Student: The target is a cupin from Burkholderiales, possibly a single domain of it: MDIEAFKRKLIADGYLEIVEKTIEPNHVIDLHSHPYDVRALVLAGSATIACSGEAPRVYQAGDILEVEAGREHTEHYGPDGYSFLVGRRHRG

The starting design is a 75-residue minibinder: QLPDVENMSPDELRRLARRNRRRAIRAARRGARLAVAPIPLRGLDGNYYYLFFIIDVDTGEILVVRLVPEEEYNQ

Modelled complex:
């Protein structure tokens, strides 16, 4: 998917807080949640995201990750780091 | 035209952002070419924020759409 088309789709769906982020190799974020919806396009590298009650899933370049507000999850970033374009959508 | 954001309180910026959300969403749905540009801002209350803009690349229209406390931005 074209990055500009993805950004336009994010905005069209109300994900107005849009940033590009890079995470260091092998970074781990323990179980947490956030009060906003997340939709992200993976640009490079990989991450394993495990939502509570579900099997972990690996995301790689070209994949789209979605985590709804309040959903608990863990994040394990791969050996090549992780670069992504993330949109956050606030309910209030 | 860029609003005078440096002279607006956080509450004024949040109200402006709420007014602009539908405009930004409609522009995206019409297929406009849009850029997103967060910039750091020290608010009139002394706190640090990122102010999110959506910019129509073809017309130059600039819309404030979100004010985010620095700690939330870095999460």
């Amino acid at each position: 998917m074209d990055i500009e088309a993805f950004k336009r789709k994010l905005i069209a769906d109300g994900y107005l807080e849009i940033v590009e982020k890079t995470i260091e190799p092998n970074h781990v974020i323990d179980l947490h949640s956030h009060p906003y919806d997340v939709r992200a396009l993976v640009l490079a590298g990989s991450a394993t995201i495990a939502c509570s009650g579900e099997a972990p899933r690996v995301y790689q370049a070209g994949d789209i990750l979605e985590v709804e507000a309040g959903r608990e999850h863990t994040e394990h970033y791969g050996p090549d780091g992780y670069s992504f374009l993330v949109g956050r959508r606030h309910r209030g | 035209q860029l609003p005078d954001v440096e002279n607006m309180s956080p509450d004024e910026l949040r109200r402006l952002a709420r007014r602009n959300r539908r405009r930004a969403i409609r522009a995206a749905r019409r297929g406009a070419r849009l850029a997103v540009a967060p910039i750091p801002l020290r608010g009139l209350d002394g706190n640090y924020y990122y102010l999110f803009f959506i910019i129509d690349v073809d017309t130059g229209e600039i819309l404030v759409v979100r004010l985010v406390p620095e700690e939330e931005y870095n999460q």

Where do they meet?

Tutor: The site spans the target's helical R8, I11 and A12, the loop residue G14 and the strand from L16 to V19, with R88 and H90 nearby. The binder's first helix lies against the helical part and L16, its strands cover I11 and L16 to V19, and its second helix reaches V19 and R88. All structures and effects here come from comparing computed models, not from measurement.

Student: Does the variant with R21H, A28M and L34A hold on to the target more tightly?

Tutor: Seemingly not; its predicted grip loosens greatly. In the baseline, our best design so far, the binder's R21 rests on target L16, A28 on R8, I11 and A12, and L34 on I11. The variant has no reliable placement, so no single substitution can be blamed.

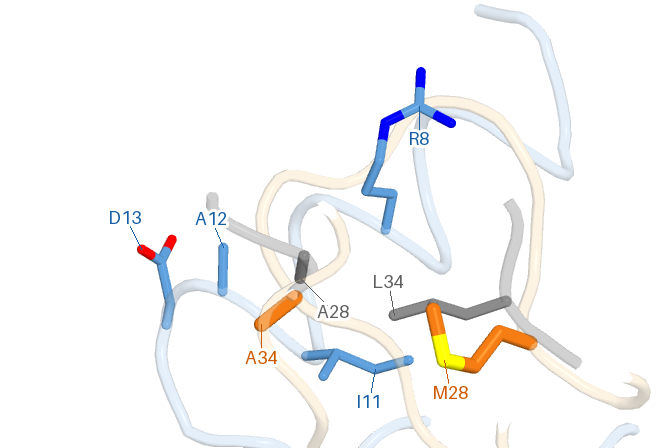
A28M and L34A overlaid on the earlier pose near target R8, I11 and A12, with old side chains gray, new ones orange and target residues blue. Only one of the repeated predictions is pictured each time, with dashes for its possible hydrogen bonds; the description keeps to bonds found in a majority of the models.

Student: How is binding affected by R21M alone?

Tutor: Negatively, in the prediction. Methionine still touches target L16, but the binder's A28 loses target R8. A more hydrophobic neighbor for that leucine apparently isn't enough, and the contacts don't fully explain the drop.

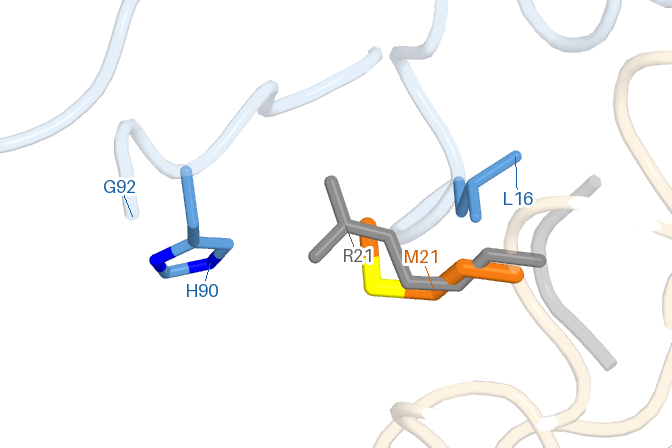
R21M beside target L16 and H90.

Student: What outcome is expected from F52W, I54F and E72K?

Tutor: Likely impaired binding relative to the baseline. On the binder's second strand, W52 trades packing on target V19 for a hydrogen bond to the I18 backbone, while F54 keeps I11 and adds L16. K72 loses the backbone hydrogen bond to target R88, and the binder's A28 and V68 lose contacts too. The causes can't be separated.

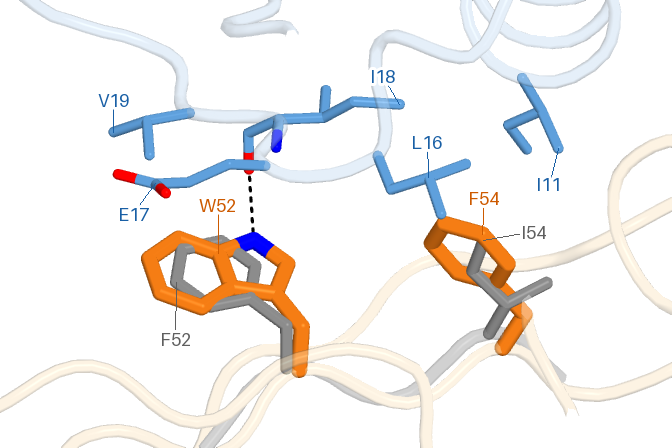
F52W and I54F with target I11 and L16 to V19.

Student: Tighter or looser after A28S, R29E and F52W?

Tutor: Much looser, as modelled, with no dependable bound structure. The baseline's R29 packs on target A12 and hydrogen-bonds to its backbone. Glutamate can't donate that bond, and serine makes position 28 more polar. Either might hurt, but they arrive together with the tryptophan.

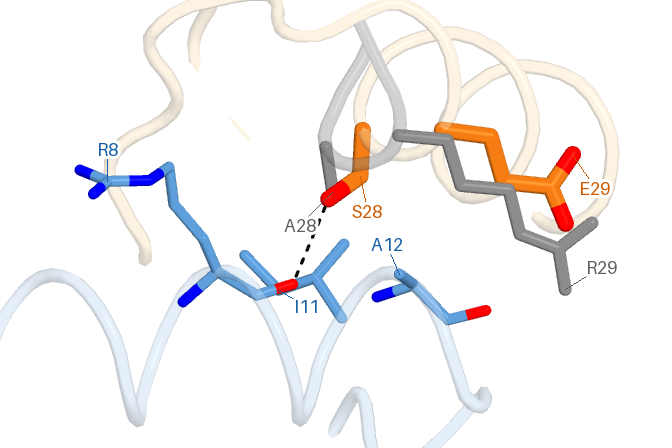
A28S and R29E near target R8, I11 and A12.

Student: Is A24W predicted to make the better binder?

Tutor: No, a far worse one. This alanine in the first helix only grazes target I11. Tryptophan reaches target G14 and L16, but the binder shifts, pulling its R21 off L16 and its I25 off A12 and G14. The ring probably props the helix away from its seat.

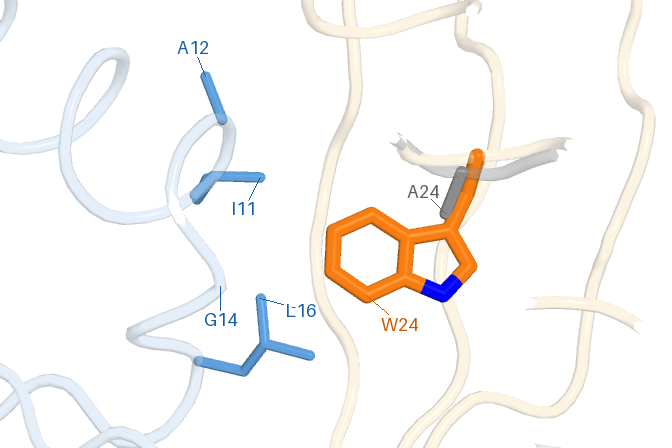
A24W near target I11, G14 and L16, with the old binder overlaid on the new pose.

Student: Is I54R an upgrade?

Tutor: No, a large predicted downgrade. The binder's I54 packs on target I11, and with arginine there the complex can't be placed with confidence. Burying a charge against a hydrophobic side chain is costly, which may be the reason.

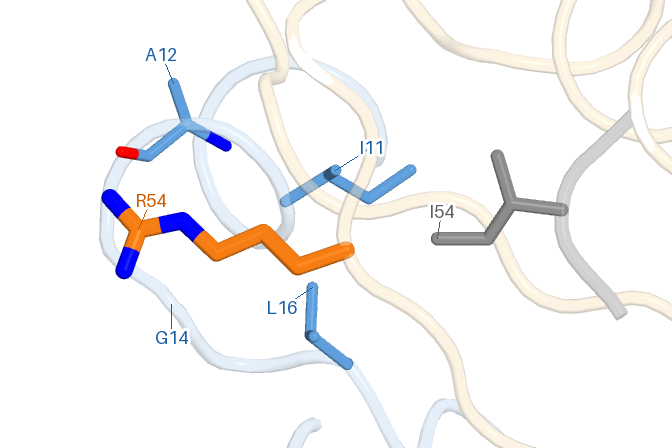
I54R overlaid on the earlier pose near target I11 and L16.

Student: Does V36F strengthen the grip?

Tutor: Seemingly not; the modelled grip loosens. This valine on the first strand touches target I18. Phenylalanine keeps that contact and adds target K7 and L85, so the contacts alone don't explain it. Perhaps the ring fits awkwardly; touching more needn't mean fitting better.

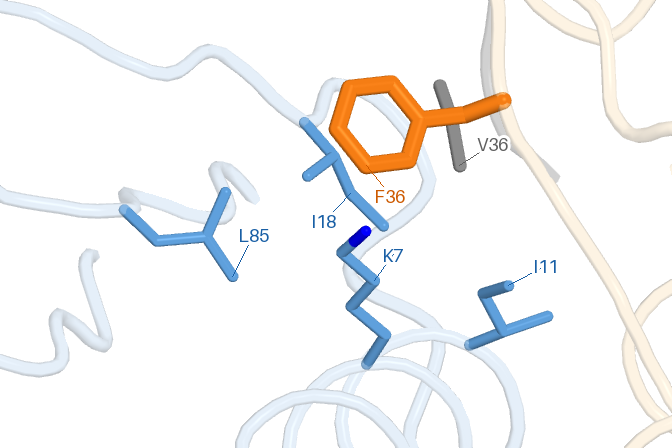
V36F among target K7, I11, I18 and L85.

Student: What does A28Q do to binding?

Tutor: It is predicted to harm it badly, leaving no credible docked arrangement. The alanine's methyl group nestles against target R8, I11 and A12, where the helices meet. I infer that a long polar side chain has no room there.

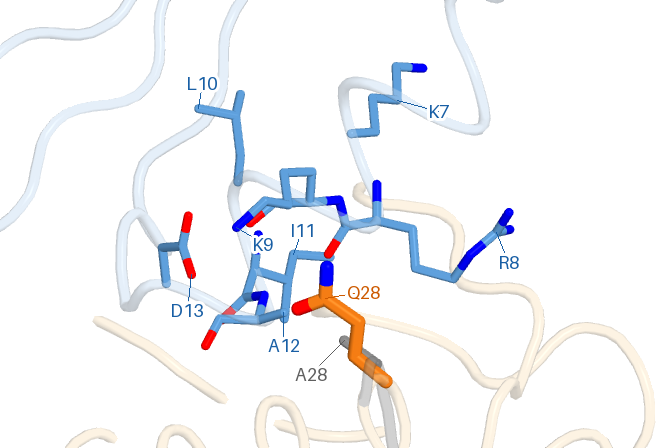
A28Q overlaid on the earlier pose against target K7 to D13.

Student: What should we expect from V68T?

Tutor: Likely improved binding, and this becomes the baseline. The valine, on the third strand, packs against target E17. Threonine has nearly the same shape and keeps that packing, while its hydroxyl adds a hydrogen bond to E17. That plausibly gives the glutamate a polar partner without extra bulk.

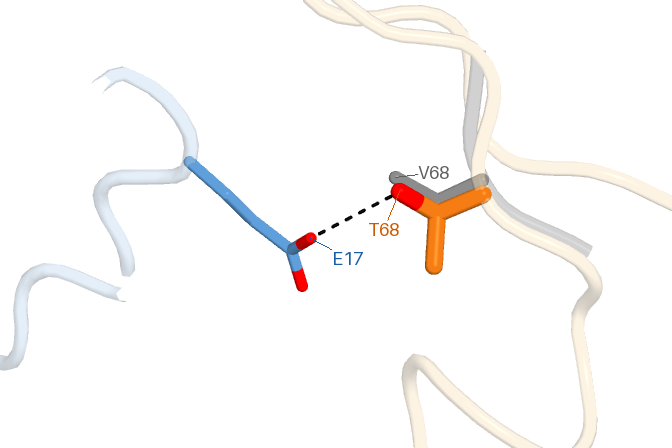
V68T beside target E17.

Student: Tighter or looser with V65G, R66L and Y73R?

Tutor: Far looser, by prediction. G65 gives up target L16, and L66 still touches target H90 but loses the hydrogen bond to it and the salt bridge to E17. R73 leaves target V19 and forms its own bridge to E17, though it also brings positive charge close to target R88. The binder shifts and its I54 leaves target I11, so the new bridge doesn't appear to cover the losses.

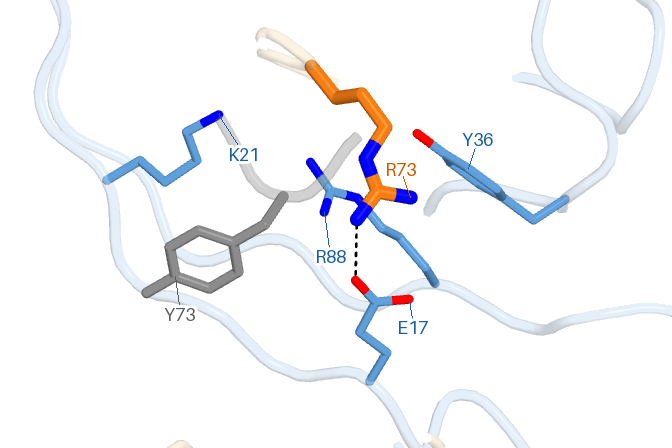
Y73R near target E17, K21, Y36 and R88, with the old binder overlaid on the new pose.

Student: Is R66S predicted to bind better?

Tutor: No, about the same, so the baseline stays. Serine gives up the salt bridge to target E17 and the contacts with H90, and the binder's T68 stops packing on E17. But serine itself packs on and hydrogen-bonds to E17, which suggests a neutral partner can serve here.

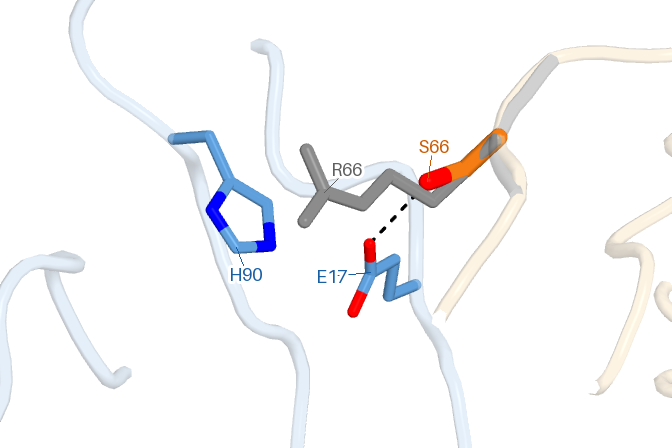
R66S with target E17 and H90.

Student: Are R21G, V65L and Y73W together an upgrade?

Tutor: No, a predicted downgrade. G21 hardly reaches target L16, although L65 keeps hold of it. W73 spreads across target E17, V19, V86 and R88, while the binder's W73 neighbors lose out: F52 leaves V19 and T68 loses E17, hydrogen bond included. The larger ring may displace useful contacts, but it isn't tested alone.

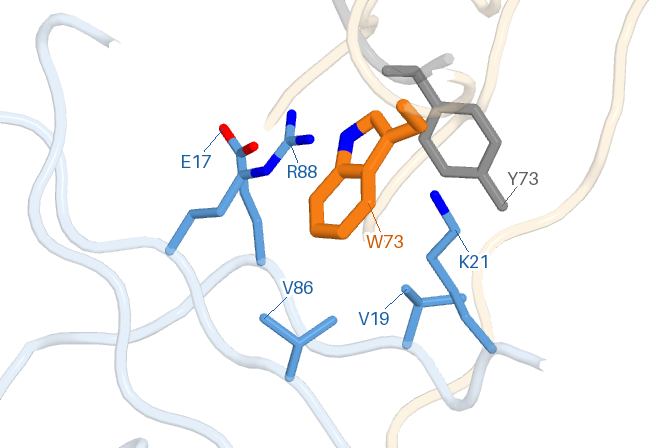
Y73W among target E17, V19, K21, V86 and R88.

Student: Does the L34D variant hold on more firmly?

Tutor: Seemingly not; its computed grip is far weaker. Leucine on the first strand covers target I11. Aspartate abandons that contact and sits near the similarly charged target E4, while the binder's A28 loses R8 and its V36 loses I18. Lost hydrophobic packing and repulsion probably both contribute.

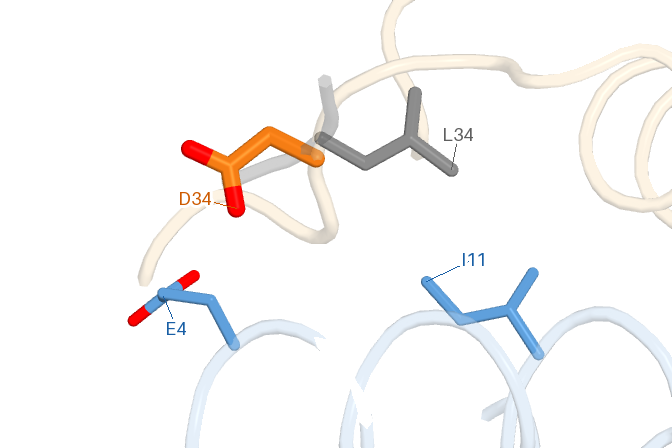
L34D near target E4 and I11.

Student: How does binding respond to A28N?

Tutor: Very negatively, in the model. Asparagine gains hydrogen bonding with target R8 but loses A12. Along the same helix, the binder's I25 stops packing on target G14, and R29 on A12. As with glutamine, the likely trouble is a larger polar group where the helices need to sit close.

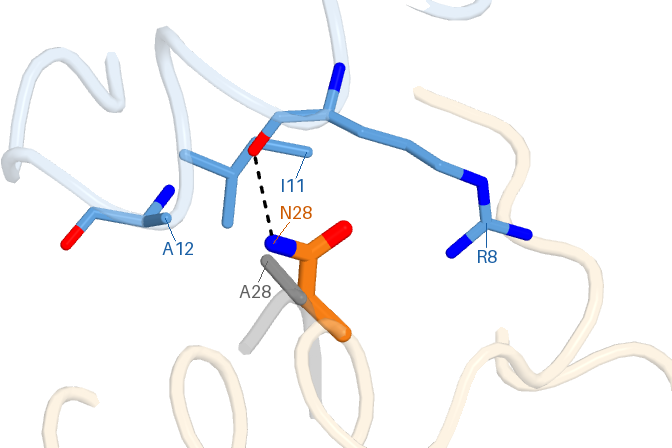
A28N against target R8, I11 and A12.

Student: What is the expected result of N20G, R21Q and F52W?

Tutor: Likely improved binding, making this the new baseline. Position 20 has no stable target contact before or after, and Q21 keeps L16. W52 packs on target I18 as well as E17 and V19. The binder's R66 gains packing on E17, while T68 keeps only its hydrogen bond there. The broad ring may cover the strand better, but F52W also appears in poorer variants, so the credit belongs to the set.

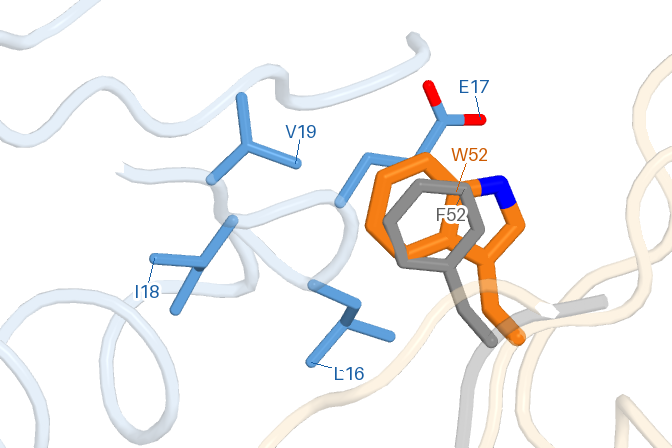
F52W along target L16 to V19.

Student: Tighter or looser after A28V, R29F and L34M?

Tutor: Much looser, the prediction says. M34 still meets target I11, but V28 loses A12, and F29 no longer holds the target at all, forfeiting the hydrogen bond to A12's backbone. Losing that anchor is a plausible cause, though the substitutions can't be judged individually.

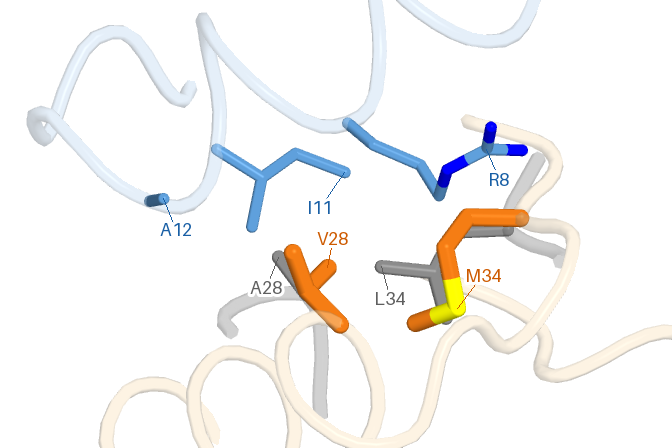
A28V and L34M near target R8, I11 and A12.

Student: Do Q21R, A32F and R66F give a better predicted binder?

Tutor: No, a much worse one. R21 still touches target L16, but F32, in a loop, loses the backbone hydrogen bond to target R8. F66 packs on target L16, E17 and H90 without arginine's polar bonds. The binder moves, and its V65 loses L16, T68 its bond to E17, and E72 its bond to R88. Added bulk may be forcing the shift.

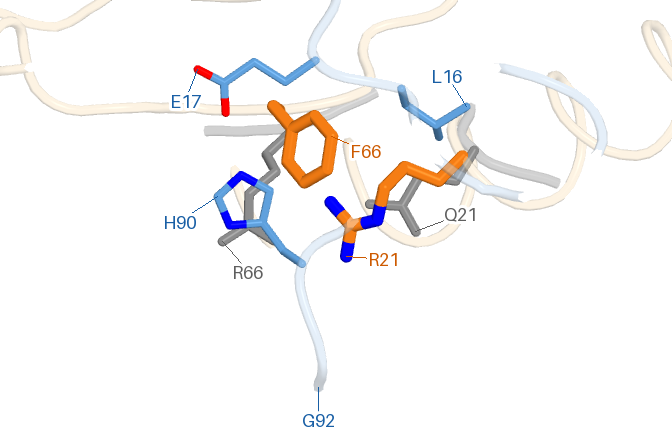
R66F and Q21R near target L16, E17 and H90.

Student: Which design comes out best overall?

Tutor: The one carrying V68T, N20G, R21Q and F52W. It is predicted to bind better than the start, with a confidently modelled interface: QLPDVENMSPDELRRLARRGQRRAIRAARRGARLAVAPIPLRGLDGNYYYLWFIIDVDTGEILVVRLTPEEEYNQ

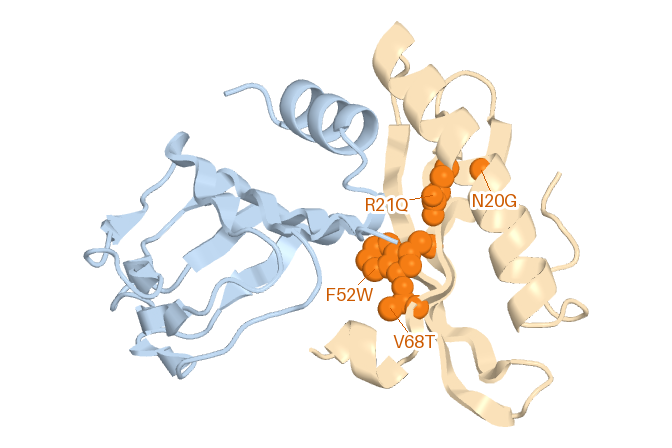
The whole final complex, with the target pale blue, the binder pale orange and side chains that differ from the start as orange spheres.

Student: So what does this target want from a binder?

Tutor: Against the target's helix, the predictions favor a close fit: alanine at binder positions 24 and 28, with R29 bonding to the A12 backbone and A32 to R8. Target I11 suits the aliphatic L34 and I54, and I18 the compact V36.

Along the target's strand, they favor Q21 and V65 on L16 and an aromatic ring at 52, with tryptophan, Q21 and G20 supported only as a group. Target E17 suits hydrogen-bond donors: threonine at 68, and arginine or serine at 66.

They disfavor extra bulk at 24, 28 and 36, charge at 34 or 54 beside target I11, and new contacts that come at the price of dislodging the existing ones.